The target is a helix-turn-helix domain-containing protein from Hyphomicrobiales.

Target sequence: MKPVPMLPDEIIRIKEAAFRAGVCVRTIRRWNQVHAIGRQSGAGAPLQISAIALEMVMEGDIAALERLRLNDRMHPDVRRYIDRVGVPL

Starting nanobody, numbered sequentially rather than by an antibody scheme: QVQLQESGGGLVQPGGSLRLSCAASGSTSSINVMGWYRQVPGKERELVATITNRGIPNFADSARGRFTISRGNAKNTVYLQMNNLKPEDTAVYYCWSMILNENMEQTWGQGTQVTVSS

A model of the two together, with the target as the first chain:
């Protein structure tokens, strides 16, 4: 599964993702294993997580997540999460 | 553990309607999203519709505008109202749920056959 595409303003680190979701870091790692909401540039690099994808996972909106994976950011089903997070389109 | 039980499938003529029901039992307070997938023999299961605990629906493009999804009062039941049915809607329809927790476990019903034919 390809990682979701991300713009710089929506990238968060795993501790921030855990804080926003109200779960432990291990849970964020499992969510990433299932849905590929994060990426790493190489071994030892910090995991970069899409705040938009995180909101979709927290809502359980798997269909919106797959639209985001295809970079369909203008679709209303994706835009509601971009607006919720408060980052540029 | 979550168990899902579908009902409401059957034979219907083109243009007709069916309402599928799915009742969840067991550890249902941990369910975060419920919905429906369908499968035509020889093809992969495909998403039809989902609805989250907050009532946010999502639909495959093939279902949008013809199908609606809703939850029952206790939120342990999900309904798929299928209108203007077409022969290409013929498939086994599976109730599906996902727990938003550490393991993100999915649960599937046994499936109910929907056949659209004259």
């Amino acid at each position: 599964m390809k990682p979701v595409p991300m713009l710089p303003d929506e990238i968060i680190r795993i501790k921030e993702a855990a804080f926003r979701a109200g779960v432990c870091v291990r849970t964020i790692r499992r969510w990433n294993q299932v849905h590929a909401i994060g990426r790493q540039s190489g071994a030892g690099a910090p995991l970069q997580i899409s705040a938009i994808a995180l909101e979709m996972v927290m809502e359980g909106d798997i269909a919106a997540l797959e639209r985001l994976r295809l970079n369909d950011r203008m679709h209303p089903d994706v835009r509601r999460y971009i607006d919720r997070v408060g980052v540029p389109l | 553990q979550v168990q899902l039980q579908e009902s409401g499938g059957g034979l219907v003529q083109p243009g007709g309607s069916l309402r599928l029901s799915c009742a969840a039992s067991g550890s249902t307070s941990s369910i975060n999203v419920m919905g429906w997938y369908r499968q035509v023999p020889g093809k992969e299961r495909e998403l039809v519709a989902t609805i989250t605990n907050r009532g946010i629906p999502n639909f495959a493009d093939s279902a949008r505008g013809r199908f609606t999804i809703s939850r029952g009062n206790a939120k342990n039941t999900v309904y798929l109202q299928m209108n203007n049915l077409k022969p290409e809607d013929t498939a086994v329809y599976y109730c599906w749920s996902m727990i938003l927790n550490e393991n993100m476990e999915q649960t599937w019903g046994q499936g109910t056959q929907v056949t659209v034919s004259s």

Every structure and binding outcome here is computed, and none has been measured.

## Round 1: N103T

The binder's N103, in CDR3, hydrogen-bonds to target R30. If N103T went into the binder, would the complex be more or less stable?

Less stable, by prediction. The variant cannot be placed reliably on the target, so any explanation is tentative, but threonine may be too short to reach R30. The starting design remains the parent sequence.

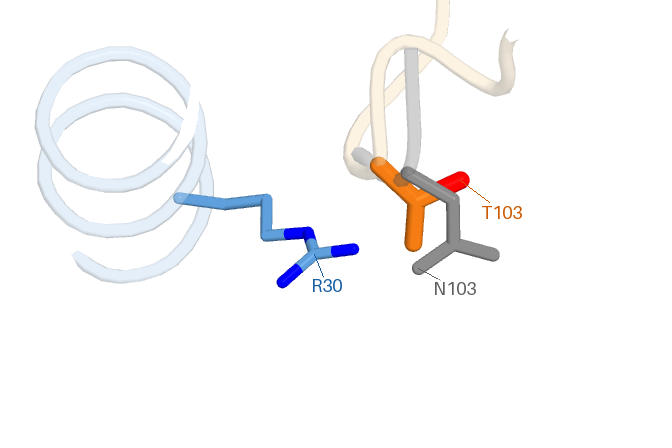
N103T beside target R30, with the old side chain in gray, the new one in orange and target residues in blue. Each close-up shows one of several predicted models, with close polar atoms joined by dashes; the text counts only contacts that most of the models share.

## Round 2: R54N

In CDR2, R54 forms a salt bridge with target E59 and lies near target R84. What does R54N do to affinity?

It raises predicted affinity greatly. Asparagine rests against E59 and hydrogen-bonds to it. It probably gains by keeping a polar link to the acid while removing a positive charge from beside R84. R54N joins the parent sequence.

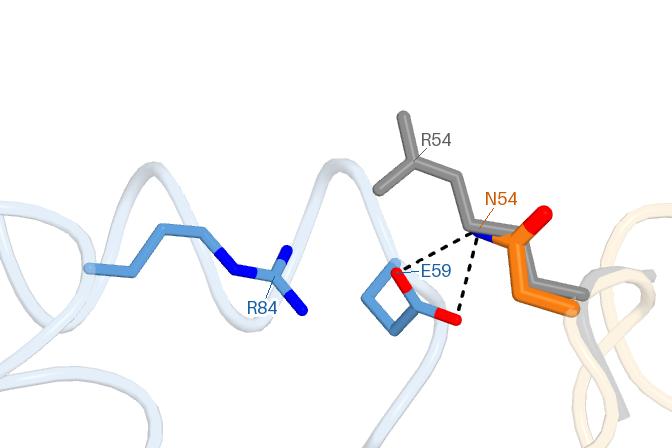
R54N with target E59 and R84.

## Round 3: M98Y

M98, in CDR3, lies against target I62. Is the M98Y variant worth pursuing for binding?

No, it is predicted to bind far worse. Tyrosine keeps the I62 contact and adds a hydrogen bond to target H35, but the binder's N101, E102 and M104 lose contacts with target W31, R26 and V57, respectively. The rigid ring seems to displace the rest of the loop. M98 stays.

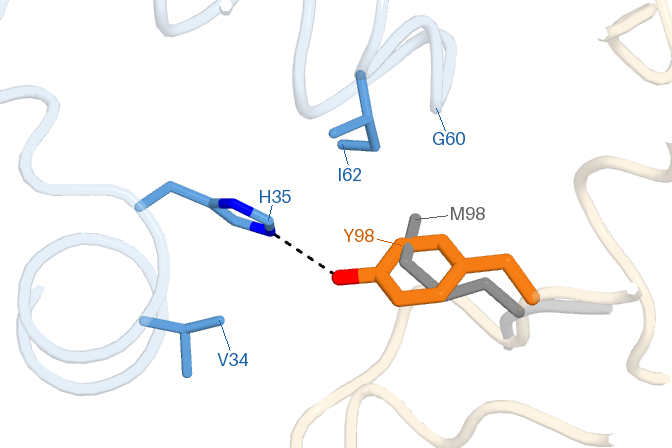
M98Y with target V34, H35, G60 and I62.

## Round 4: N101R

N101, in CDR3, makes a backbone hydrogen bond to target W31. Does N101R improve binding?

No, it makes modelled binding much worse. Arginine only grazes W31, and that bond disappears. So do the contacts of the binder's L100, N103 and M104 with target W31, R30 and V57. Asparagine may support a loop shape on which its neighbours depend, and it is retained.

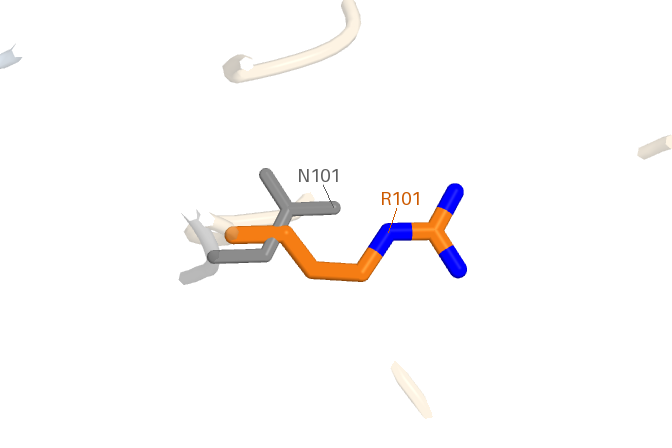
N101R, with no target residue close enough to be drawn.

## Round 5: N58S

In CDR2, N58 hydrogen-bonds to target D61 and touches target A63. Does N58S improve binding, or is it a liability?

It improves predicted binding. Serine keeps the bond to target D61 and gives up the A63 contact. A smaller donor may fit more comfortably here, although the contacts alone do not explain the gain. The parent sequence now carries R54N and N58S.

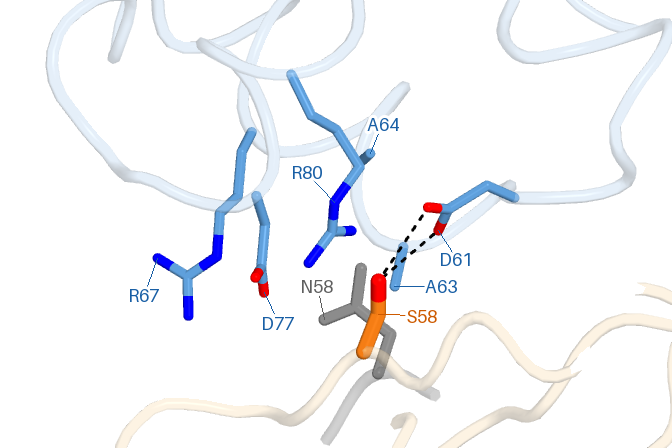
N58S with target D61, A63, A64, R67, D77 and R80.

## Round 6: I56F

I56, in CDR2, sits against target E59 and R80. Would I56F make the complex more or less stable?

Much less stable, according to the model. Phenylalanine touches the same residues, so the contacts offer no clear cause. A broad, flat ring may fit poorly between side chains that accommodate isoleucine. The substitution is dropped.

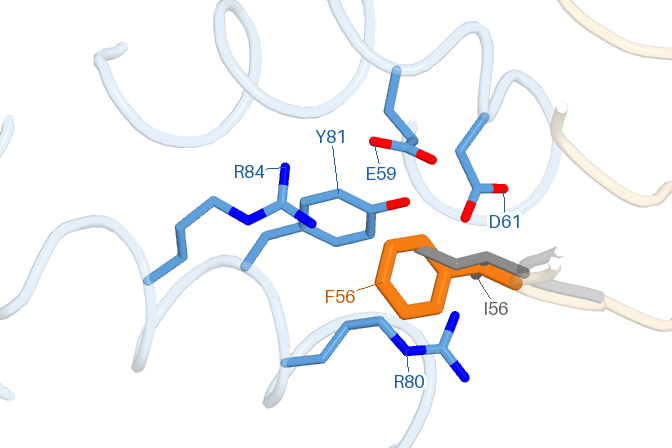
I56F with target E59, D61, R80, Y81 and R84.

## Round 7: E102S

E102, in CDR3, leans on target R26 and R30 and forms a salt bridge with R26. What does E102S do to affinity?

It lowers the expected affinity. Serine makes only glancing contact with target T27, R30 and W31, though the binder's M104 picks up target V34. The salt bridge is gone, and serine is probably too small to offer packing in exchange. The parent sequence is unchanged.

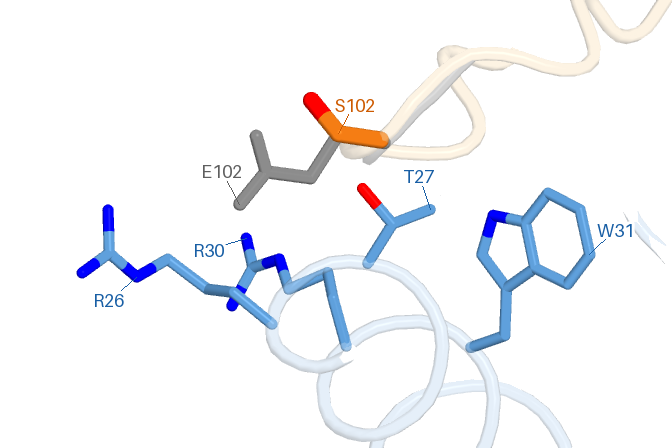
E102S with target R26, T27, R30 and W31.

## Round 8: W96Y

W96, at the base of CDR3, rests on target I62. Is W96Y worth pursuing for binding?

No, its computed binding is far worse. Tyrosine still touches I62, as the binder's Y37 and T50 now do, and S58 meets target A63. However, binder N103 loses its bond to target R30, and M104 leaves target V57. The smaller ring may let the nanobody settle differently around I62, at the expense of CDR3. W96 is kept.

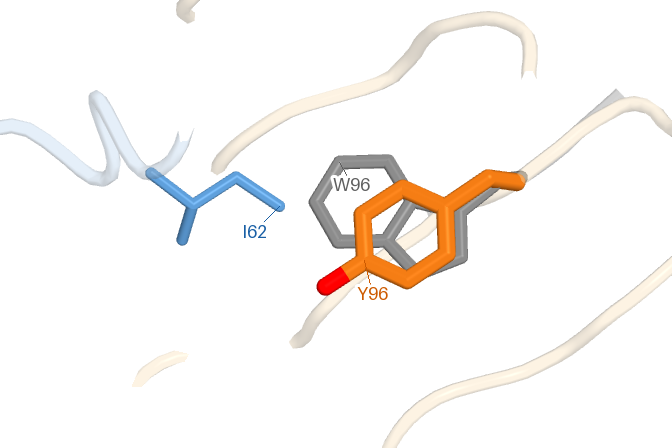
W96Y with target I62.

## Round 9: M104F

M104, in CDR3, nestles among target W31, H35 and V57. Does M104F improve binding?

No, the prediction is weaker binding. Phenylalanine keeps those partners and adds target V34, but binder N101 loses its backbone bond to W31. Flexible methionine likely fills this patch with less disturbance to the loop, and it stays.

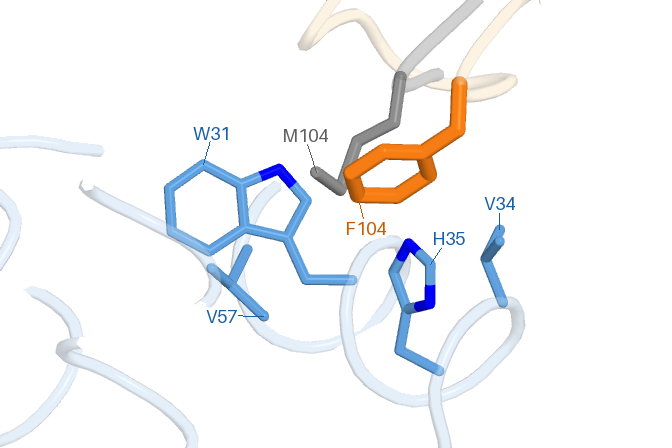
M104F with target W31, V34, H35 and V57.

## Round 10: N103K

N103 still supplies its hydrogen bond to target R30. Does N103K improve binding, or is it a liability?

It is a predicted liability. Lysine hardly meets R30, and binder M104 trades target V57 for V34. Lysine cannot accept a hydrogen bond from arginine and shares its charge. Taken with the threonine result, this suggests a need for a neutral acceptor with asparagine's reach. N103 remains.

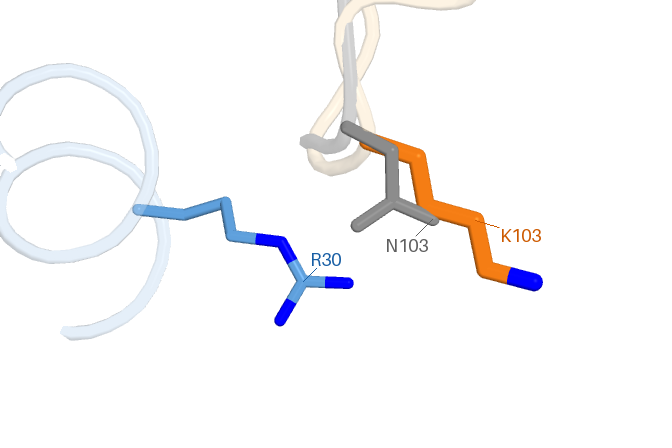
N103K with target R30.

## Round 11: N54L

The binder's N54 touches and hydrogen-bonds to target E59. With N54L, would the complex be more or less stable?

The modelled complex is far less stable. Leucine keeps the contact but cannot make the bond, and binder M104 again moves from target V57 to V34. Since leucine is close to asparagine in size, the missing polar group is the likely cause. N54 stays.

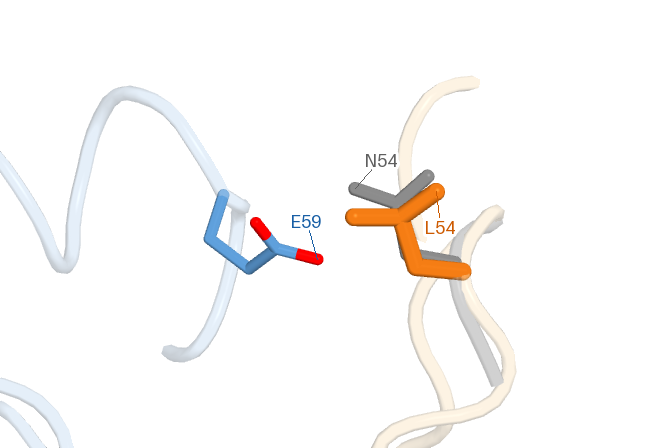
N54L with target E59.

## Round 12: N54D

N54 can donate a hydrogen bond to target E59 through its amide. What does N54D do to affinity?

It lowers predicted affinity sharply, and no dependable bound arrangement emerges. Aspartate presumably hurts by replacing a donor with a negative charge facing E59. Of the side chains tried here, only asparagine is both uncharged and able to donate, and the parent sequence keeps it.

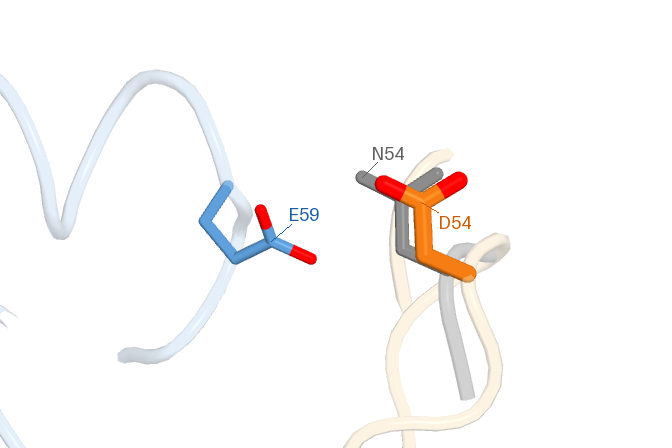
N54D, laid onto the earlier design's pose, with target E59.

## Round 13: I56T

The binder's I56 spans target E59 and R80. Is I56T worth pursuing for binding?

No, it is expected to bind much worse. Threonine hydrogen-bonds to E59 and still touches R80, while binder S58 gains a bond to R80 and contact with target A63. Binder M104 swaps target V57 for V34. The added bonds may not repay the lost nonpolar packing. With phenylalanine also disfavored, isoleucine's size and shape appear to matter, and I56 is retained.

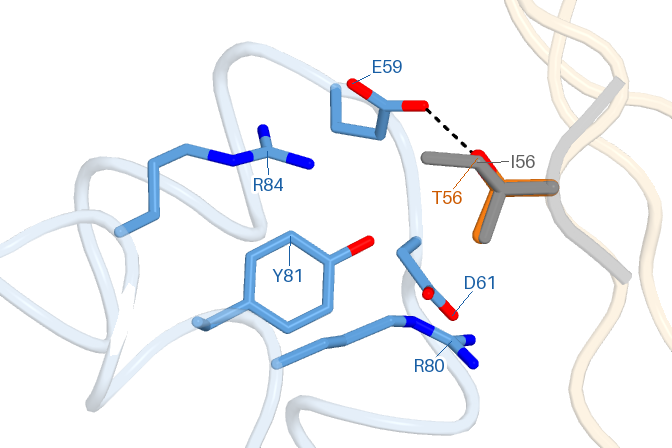
I56T with target E59, D61, R80, Y81 and R84.

## Round 14: V33F

V33, in CDR1, lies against target G60. Does V33F improve binding?

No, computed binding is far worse, and the variant's position on the target is uncertain. Glycine has no side chain, so valine probably sits close to the target's backbone, leaving little room for a ring. V33 stays.

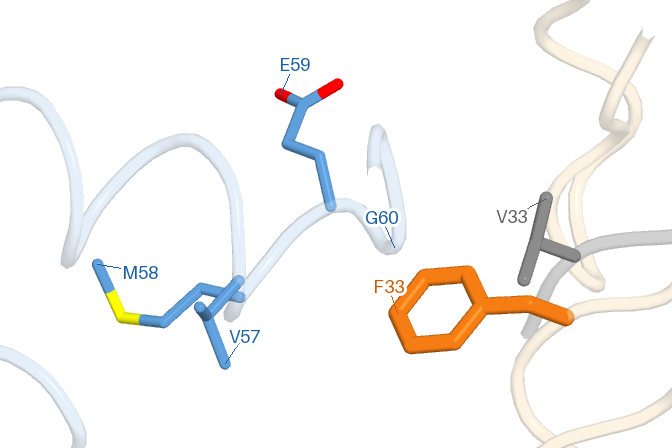
V33F with target V57, M58, E59 and G60.

## Round 15: E102Y

The binder's E102 pairs with target R26 and touches target R30. Does E102Y improve binding, or is it a liability?

It improves binding in the prediction. Tyrosine gives up the salt bridge and lies against target T27 and R30. Its ring plausibly covers enough of this helix to outweigh the lost charge pair, which serine could not do. E102Y joins R54N and N58S in the parent sequence.

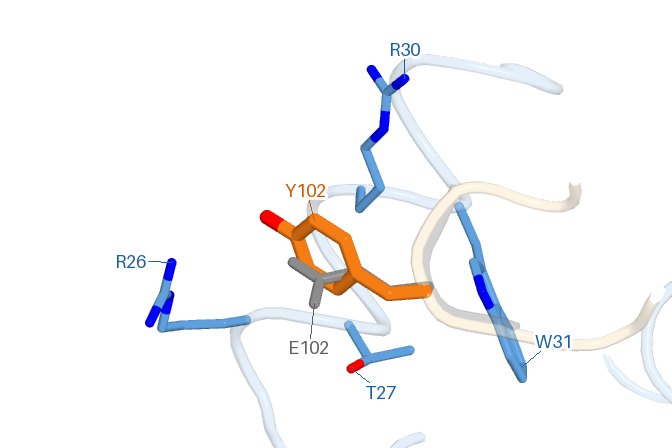
E102Y with target R26, T27, R30 and W31.

## Round 16: Y102R

The binder's Y102 now covers target T27 and R30. Would Y102R leave the complex more or less stable?

Far less stable, as modelled. Arginine touches both residues and hydrogen-bonds to T27, but it brings a positive charge close to target R26. Binder N32 also loses its bond to the backbone of target E59. Repulsion on this arginine-rich surface is the likely cost, and Y102 is kept.

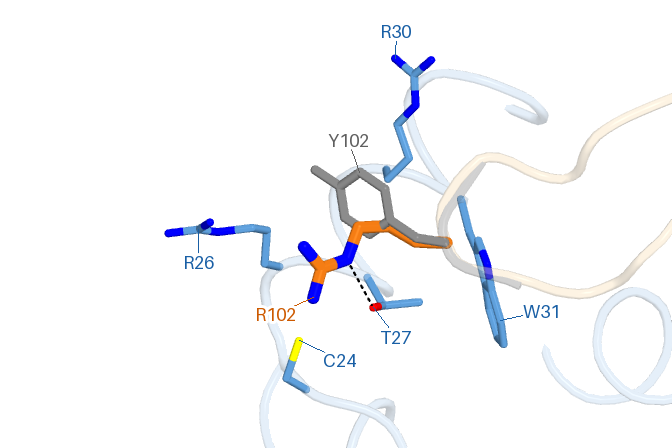
Y102R with target C24, R26, T27, R30 and W31.

## What the target wants

The best design carries R54N, N58S and E102Y. It is predicted to bind far better than the starting nanobody, with a confidently modelled interface.

Final sequence: QVQLQESGGGLVQPGGSLRLSCAASGSTSSINVMGWYRQVPGKERELVATITNNGIPSFADSARGRFTISRGNAKNTVYLQMNNLKPEDTAVYYCWSMILNYNMEQTWGQGTQVTVSS

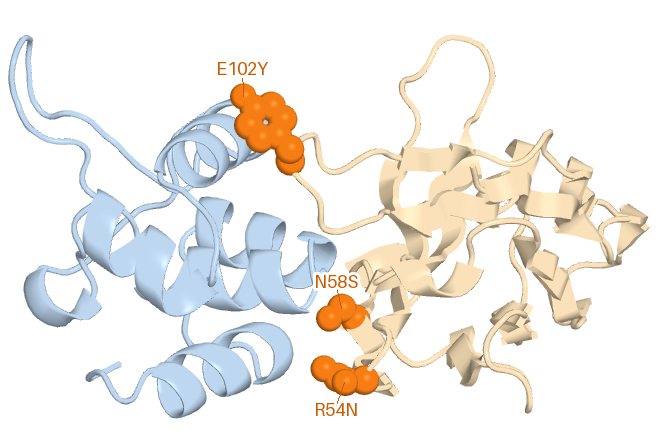
The final complex, with the target in pale blue, the binder in pale orange and the side chains that differ from the start as orange spheres.

Around target E59 and D61, the predictions favor small, neutral hydrogen-bond donors: the binder's N54 and S58, alongside T52. They also favor compact, branched hydrophobic residues nearby, with I56 against target E59 and R80, and V33 against target G60.

In CDR3, they favor W96 and M98 on target I62, and flexible M104 among target W31, H35 and V57, beside the binder's L100. Along the target helix bearing T27, R30 and W31, they favor asparagines at binder positions 101 and 103 with an uncharged aromatic at 102. Framework D61 and R64 form modelled salt bridges with target R67 and D77, though no round tests them.

The predictions argue against positive charge near target R26, R30 or R84, against an acid or a purely nonpolar side chain at binder position 54, and against aromatic rings at binder positions 33, 56, 98 and 104. They also give little reward for an added contact or hydrogen bond when it comes with a disturbed CDR3.